# Substitutions in a nanobody against toxin RelE3

The target was toxin RelE3 from Gammaproteobacteria: MATVVYSARALDHLEQAFAFLRRENPRAARESVVAIRSAATLLAAHPLAGRRLHGDIRELVISFGQTGYVALYRFVPARQEIRILAIRHQRELHYRP

The starting nanobody, numbered sequentially along its chain, was: QVQLVESGGGSVQAGGSLRLSCAASGSISSLKILAWFRQAPGKGREGVAVIFLIPGYTDAVKGRFTISQDNAKNTLYLQMNSLKPEDTAMYYCAASSSLKVISGFLGKGDFDYWGQGTQVTVSS

Structure prediction before any mutation:
Amino acid sequence: MATVVYSARALDHLEQAFAFLRRENPRAARESVVAIRSAATLLAAHPLAGRRLHGDIRELVISFGQTGYVALYRFVPARQEIRILAIRHQRELHYRP
Amino acid sequence: QVQLVESGGGSVQAGGSLRLSCAASGSISSLKILAWFRQAPGKGREGVAVIFLIPGYTDAVKGRFTISQDNAKNTLYLQMNSLKPEDTAMYYCAASSSLKVISGFLGKGDFDYWGQGTQVTVSS
Repeated sequence: MATVVYSARALDHLEQAFAFLRRENPRAARESVVAIRSAATLLAAHPLAGRRLHGDIRELVISFGQTGYVALYRFVPARQEIRILAIRHQRELHYRP
Repeated sequence: QVQLVESGGGSVQAGGSLRLSCAASGSISSLKILAWFRQAPGKGREGVAVIFLIPGYTDAVKGRFTISQDNAKNTLYLQMNSLKPEDTAMYYCAASSSLKVISGFLGKGDFDYWGQGTQVTVSS
């Protein structure tokens, strides 16, 4: 299984998104952290689960409730590392029929 | 430039409780990741509990231990209830402002700052 490592930038993104979400909806904020932890487990087992963007950079959508995060990451096979590079909040994940 | 000093360790009978404290010389609120690790005799150091946005625990201690912080007192705590002999270990406080350290949720971490440790001994 690969090791998941967060960059300082990605940690800052997470803190800012969590702080904003906590003010709006404390339950959703807690769910978002659970979702991030689950996503990290998924990537550790399946490093290529995210959509390829360019080169070795991939994108994973992490859903919770009616919203989610988008994580930008790369897999470094030689070190068996998943490096989370950036995280942003995605406003809405559901579709209108 | 942050020093961490643990206290509150000691000997206790199985089923007892202890509260560990970790006093920081610098601002704890500026640190991104706060954690407790432990090392039993003859074993490697392992994560026990972490605060990264919200608290998290290993399965071995979940429901028995509670990690918390008091930014006003610049202190990290570990409340340990229902202690078992297998909890006997040297307990270390750790903190980091950078990411290169977290392996998974509570994996092996390369933390920026470590305390010297406090011994917890649980007798049957």

Every structure and binding outcome here came from prediction, and none was measured.

1. The first design put p.Leu99Val into the nanobody's CDR3, where leucine rested against target Tyr6 and Leu11. With this substitution, the complex was predicted to hold about as before, so the starting sequence remained the template, the best design so far. Valine, one carbon shorter, only grazed Leu11, suggesting that leucine's extra reach added little.

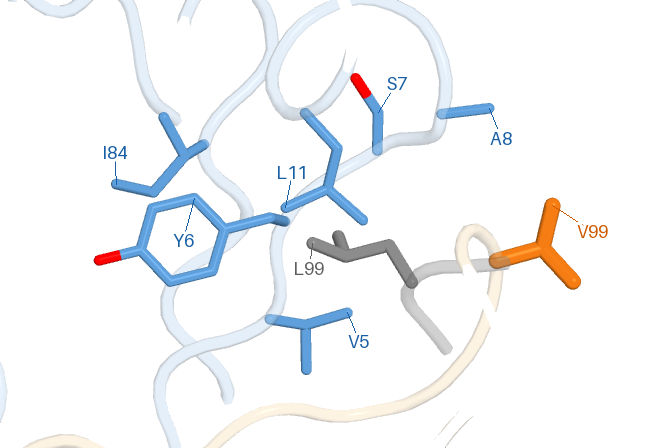
The p.Leu99Val site is shown with the old side chain gray, the new one orange and target residues, including Tyr6 and Leu11, blue. Dashes in these pictures mark polar contacts in a single prediction; some don't hold up in repeat predictions, and the text doesn't count them.

2. Next came p.Leu53Val in CDR2 and p.Ile102Ser in CDR3. Leu53 lay against target Glu15, Phe18 and Val33, while Ile102 brushed target Val4. Under this pair, the modelled interface became weaker. No reliable pose emerged, but valine may have been too short for that helical surface.

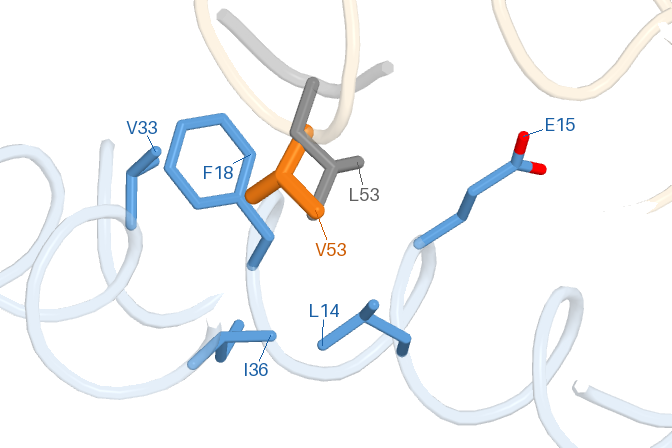
Here p.Leu53Val appears beside target Glu15, Phe18 and Val33.

3. This design combined p.Leu34Met in CDR1, which had no lasting target contact, with p.Phe105Leu in CDR3, where the ring leaned on target Arg37. In this variant, predicted recognition roughly equalled the template's. Leucine still met Arg37, so an aromatic ring seemed unnecessary.

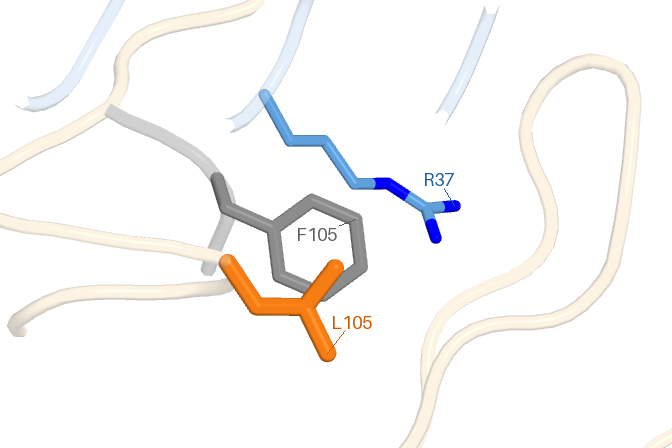
The view shows p.Phe105Leu with target Arg37.

4. The substitutions p.Leu53Met and p.Ile54Trp changed adjacent CDR2 residues. Both originals touched target Phe18 and Val33, and Ile54 also met target Arg30 and made a backbone hydrogen bond to target Arg37. The variant was expected to bind less tightly than the template. Its placement was uncertain, and the longer methionine or bulky tryptophan may have crowded the helices.

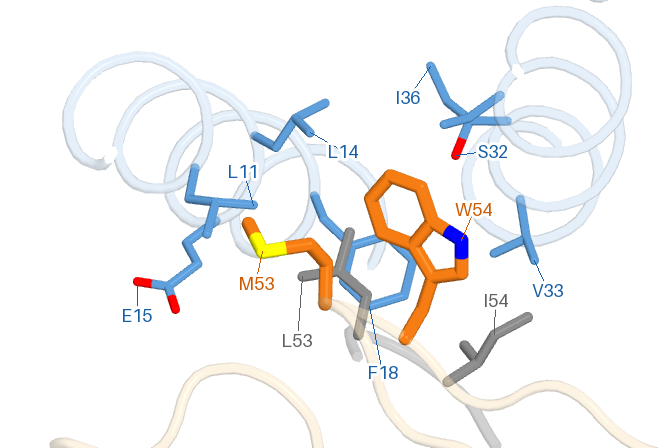
Both p.Leu53Met and p.Ile54Trp are drawn near target Leu14, Phe18 and Val33.

5. Consider p.Ile54Phe, p.Pro55Phe and p.Leu99Phe, at positions that respectively touched the target's Phe18 patch, skimmed its Arg37 and met its Tyr6 and Leu11. Together they worsened predicted binding. No dependable pose showed why, though three new rings could have been too bulky.

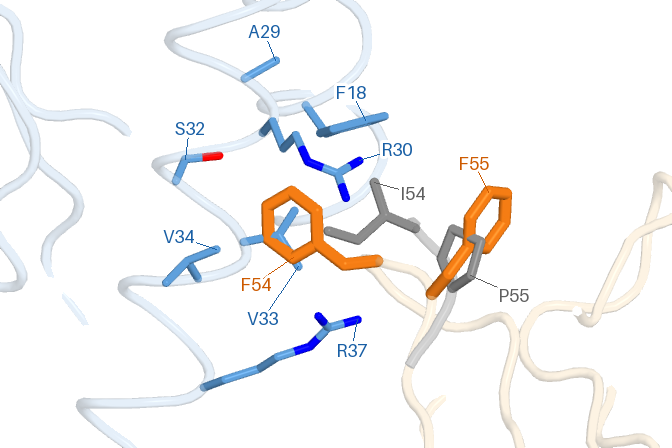
Laid onto the template's pose, p.Ile54Phe and p.Pro55Phe appear with target Phe18, Val33 and Arg37.

6. Two acids entered through p.Pro55Asp and p.Phe105Asp, replacing a light and a fuller contact with target Arg37. With both, the computed complex stayed about as stable. Asp55 formed a salt bridge with target Arg30 and a backbone hydrogen bond to Arg37, while Asp105 lost steady contact. Gain and loss may have cancelled.

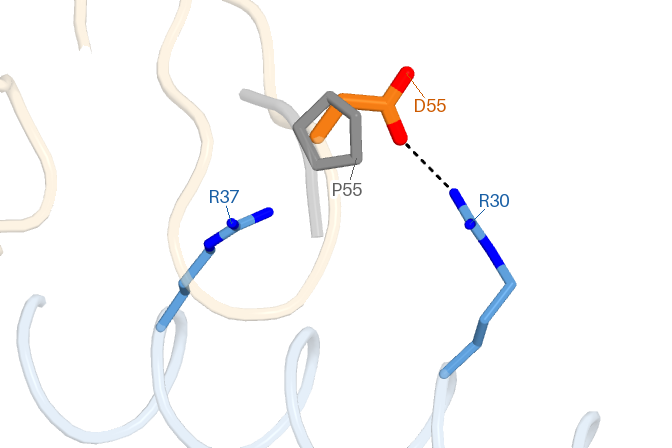
Target Arg30 and Arg37 are shown with p.Pro55Asp.

7. This design carried p.Leu53Glu, p.Gly56Met and p.Lys100Arg. Leu53 sat against target Glu15, Phe18 and Val33, Gly56 grazed target Arg37, and Lys100 grazed target Val5 and Tyr6. Under these substitutions, the predicted interface weakened. The pose was unresolved, but a carboxylate would plausibly suit neither the hydrophobic patch nor the like charge of Glu15.

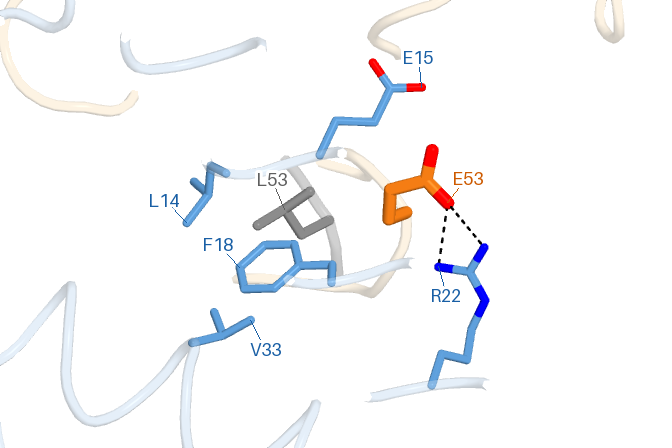
Here p.Leu53Glu is drawn with target Glu15, Phe18 and Arg22.

8. Here p.Leu99Val, at the contact with target Tyr6 and Leu11, joined p.Phe111Leu, at a CDR3 position without steady target contact. In this variant, modelled recognition was about level with the template's. Val99 only brushed target Ala8 and Leu11, and Leu111 gained no partner, echoing design 1.

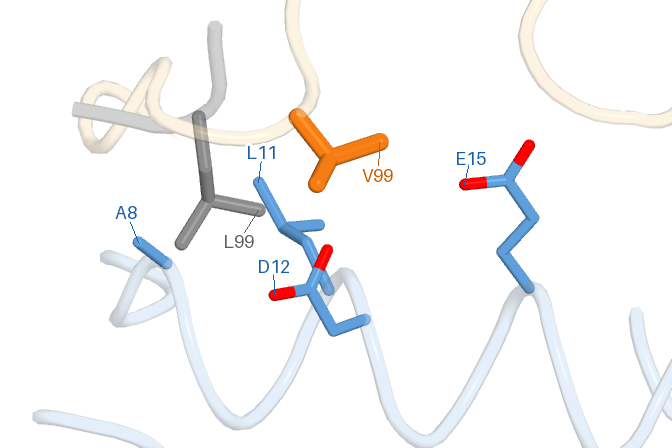
With the old binder laid onto the new pose, p.Leu99Val appears near target Ala8 and Leu11.

9. Still on the starting sequence, p.Leu99Val was paired with p.Ile102Ser, altering the contact with target Tyr6 and Leu11 and the faint one with target Val4. The variant was expected to bind far more tightly, and it became the template. Val99 nestled against Tyr6 and Leu11 and formed a backbone-to-backbone hydrogen bond with Tyr6. Ser102 grazed target Thr3, and nanobody Phe52 gained contact with Tyr6. Since p.Leu99Val alone had been neutral, serine probably helped the valine-bearing loop settle along the target's strand.

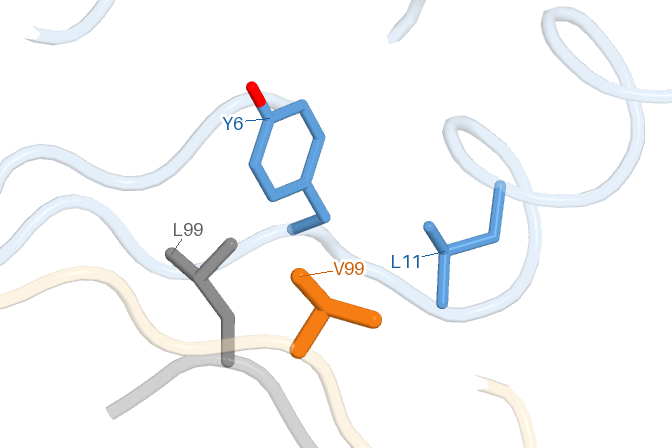
Target Tyr6 and Leu11 accompany p.Leu99Val, with the old binder laid onto the new pose.

10. Consider p.Leu106Val, at a CDR3 residue with no stable hold on the target. It improved predicted binding and was carried forward. Valine made no steady contact either, so the contacts did not explain the gain.

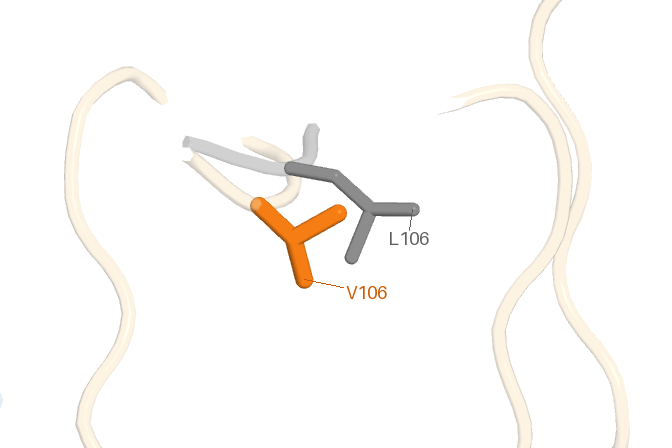
The p.Leu106Val site is shown, with no target residue close enough to draw.

11. This design joined p.Val101Ile to p.Phe111Leu. The backbone of Val101 was hydrogen-bonded to that of target Val4, while Phe111 had no regular target partner. Owing to the pair, the modelled complex weakened. The bond survived and nanobody Ser102 settled against target Thr3, leaving the loss unexplained by contacts.

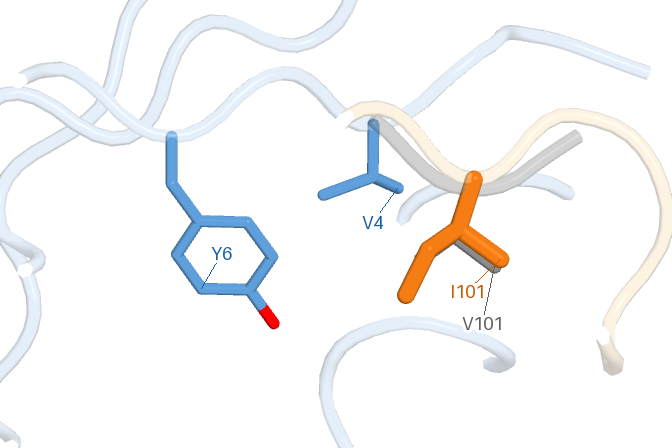
Here p.Val101Ile appears with target Val4 and Tyr6.

12. Next, p.Val101Ile was tried alone at the position paired with target Val4. Under it, the predicted interface became neither clearly stronger nor weaker, and the template stood. The Val4 bond and added Thr3 contact both recurred. That implicated p.Phe111Leu in the previous loss, although it had been tolerated in design 8's background.

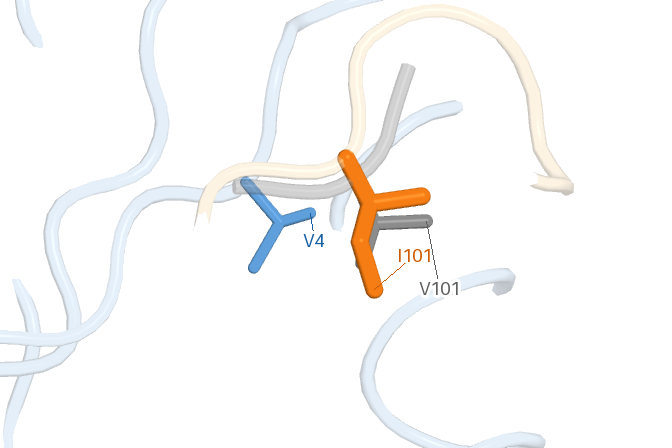
Target Val4 is drawn beside p.Val101Ile.

13. In CDR2, p.Ile54Val and p.Gly56Asn replaced an isoleucine spanning target Phe18, Arg30, Val33 and Arg37 and a glycine that skimmed Arg37. In this variant, computed recognition was poorer than the template's. Asn56 leaned on Arg37, but Val54 kept only Phe18 and Val33 and lost the backbone bond to Arg37. That smaller footprint was a plausible cause, though neither substitution was isolated.

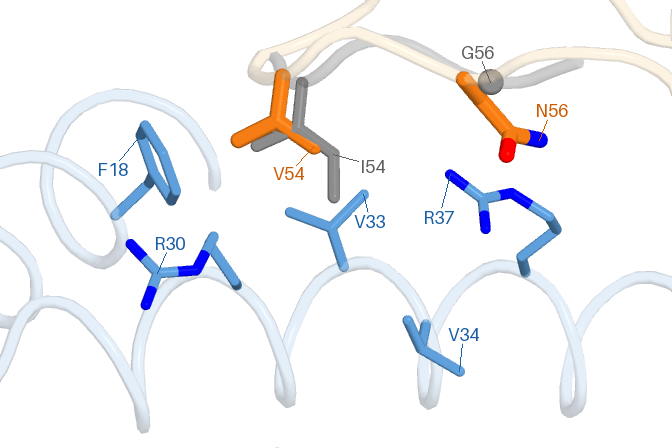
Both p.Ile54Val and p.Gly56Asn appear with target Phe18, Arg30, Val33 and Arg37.

14. The pair p.Ile54Phe and p.Pro55Leu altered the same isoleucine and a proline whose backbone now bonded to target Arg37. The variant was expected to bind far less tightly than the template. It could not be placed reliably; the ring may have been too large, or the loop may have lost its shape.

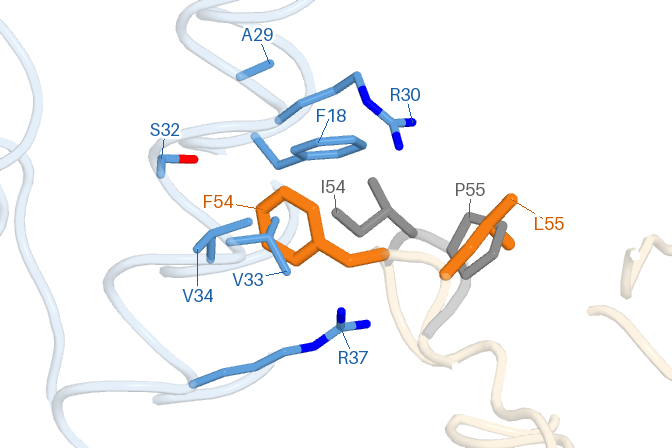
Overlaid on the template's pose, p.Ile54Phe and p.Pro55Leu are drawn with target Phe18, Val33 and Arg37.

15. Consider p.Gly56Ser, p.Val101Ile and p.Gly104Pro. Gly56 grazed target Arg37, Val101 paired with target Val4, and Gly104 had no steady contact. The trio improved predicted binding and became the template. Those contacts were unchanged, and nanobody Ser102 rested on target Thr3, as in design 12. Since p.Val101Ile alone had been neutral, replacing one or both flexible glycines may have steadied the loops.

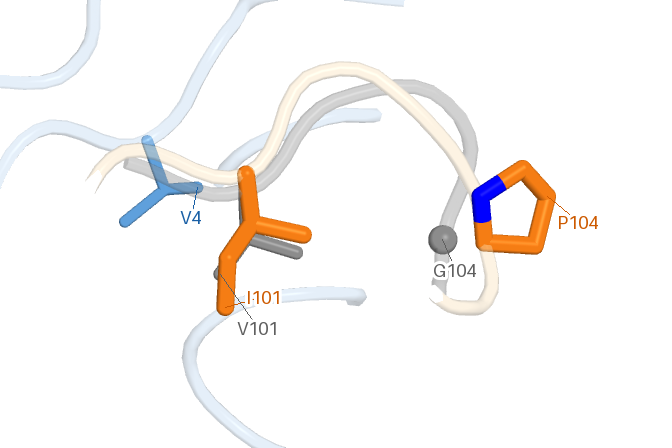
The view shows p.Val101Ile and p.Gly104Pro with target Val4.

16. The substitution p.Ser97His enlarged a CDR3 residue that lacked lasting target contact. With it, the modelled complex held about as before. Histidine found no partner either, probably explaining the indifference.

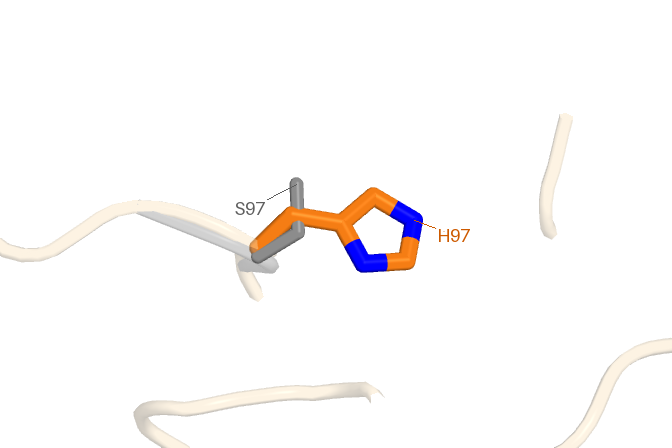
The p.Ser97His site appears with no target residue in drawing range.

17. This design combined p.Ile54Pro and p.Pro55Trp. Ile54 covered target Phe18, Arg30 and Val33, whereas Pro55 now had no steady contact. Under the pair, the predicted interface became much weaker. No trustworthy pose remained, and shifting the proline while adding tryptophan may have distorted CDR2 and cost it the isoleucine's packing.

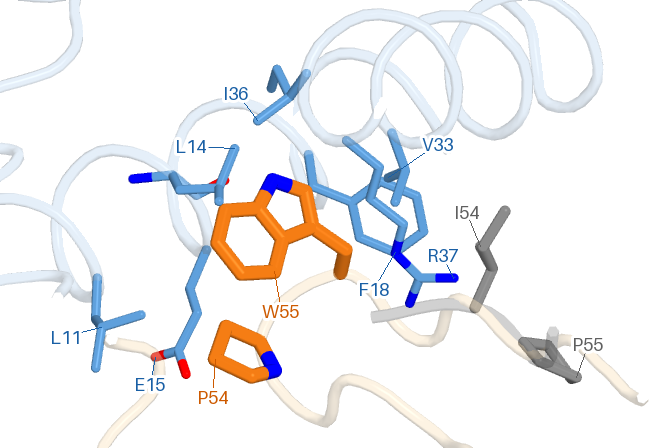
Laid onto the template's pose, p.Ile54Pro and p.Pro55Trp appear near target Phe18, Val33 and Arg37.

18. In CDR3, p.Lys100Arg changed a residue lying across target Thr3 and Val5, and p.Ser103Gly one without steady contact. In this variant, predicted recognition about matched the template's, so neither was kept. Arg100 retained both contacts and added a salt bridge to target Glu81. Exposed salt bridges often yield little, or the glycine's flexibility may have offset a gain.

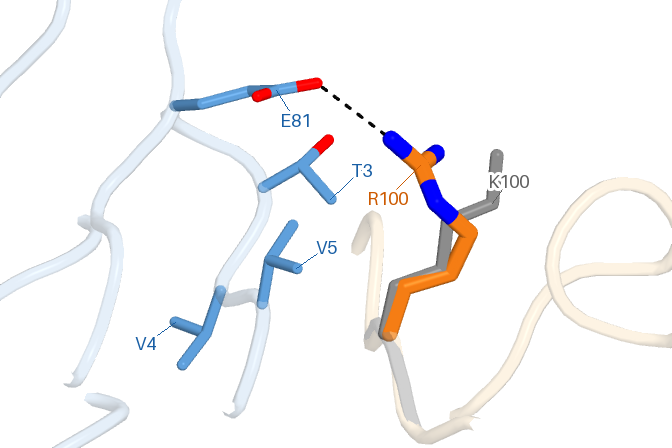
Here p.Lys100Arg is shown with target Thr3, Val5 and Glu81.

19. The substitution p.Ser98Gly removed a CDR3 side chain with no persistent target contact. The variant was expected to bind far less tightly than the template. It gave no credible pose, and direct contacts offered no explanation. Glycine may have loosened the loop just before its strand-pairing stretch.

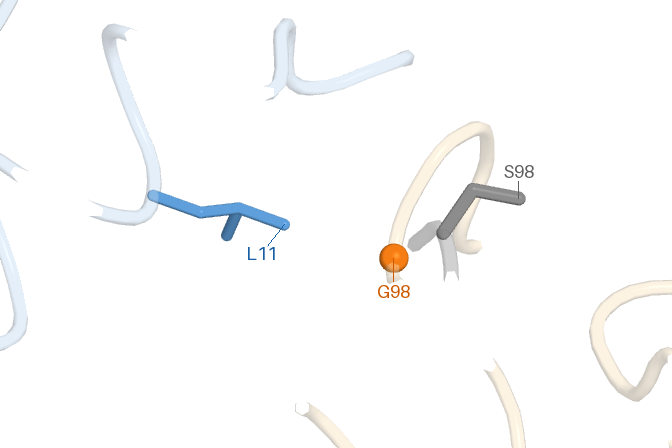
Target Leu11 is drawn with p.Ser98Gly.

Design 15 was the best overall, with predicted binding far better than at the start. It carried p.Gly56Ser, p.Leu99Val, p.Val101Ile, p.Ile102Ser, p.Gly104Pro and p.Leu106Val.

Its sequence was: QVQLVESGGGSVQAGGSLRLSCAASGSISSLKILAWFRQAPGKGREGVAVIFLIPSYTDAVKGRFTISQDNAKNTLYLQMNSLKPEDTAMYYCAASSSVKISSPFVGKGDFDYWGQGTQVTVSS

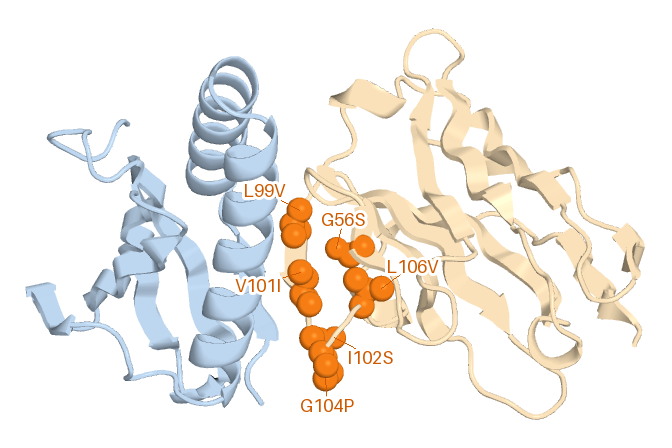
The whole final complex shows the target in pale blue, the nanobody in pale orange and the changed side chains as orange spheres.

On the target's helices, the predictions favored medium-sized aliphatic side chains: nanobody Leu53 against target Leu14, Glu15 and Val33, and Ile54 against target Phe18, Arg30 and Val33. Nanobody Phe52 covered target Tyr6 and Leu11, and Lys32 formed a salt bridge with target Glu15, though neither was varied.

Along the target's strand, they favored backbone pairing through beta-branched residues, with Val99 opposite target Tyr6 and valine or isoleucine at 101 opposite target Val4. A long basic residue at 100 and a small serine at 102 completed that stretch. Val106 also helped, as did the set containing Ser56 and Pro104.

The predictions disfavored glycine at nanobody position 98, leucine at 111 alongside Ile101, and every design that altered Leu53 or Ile54, although those two were never changed alone. Designs that added salt bridges brought no net predicted gain.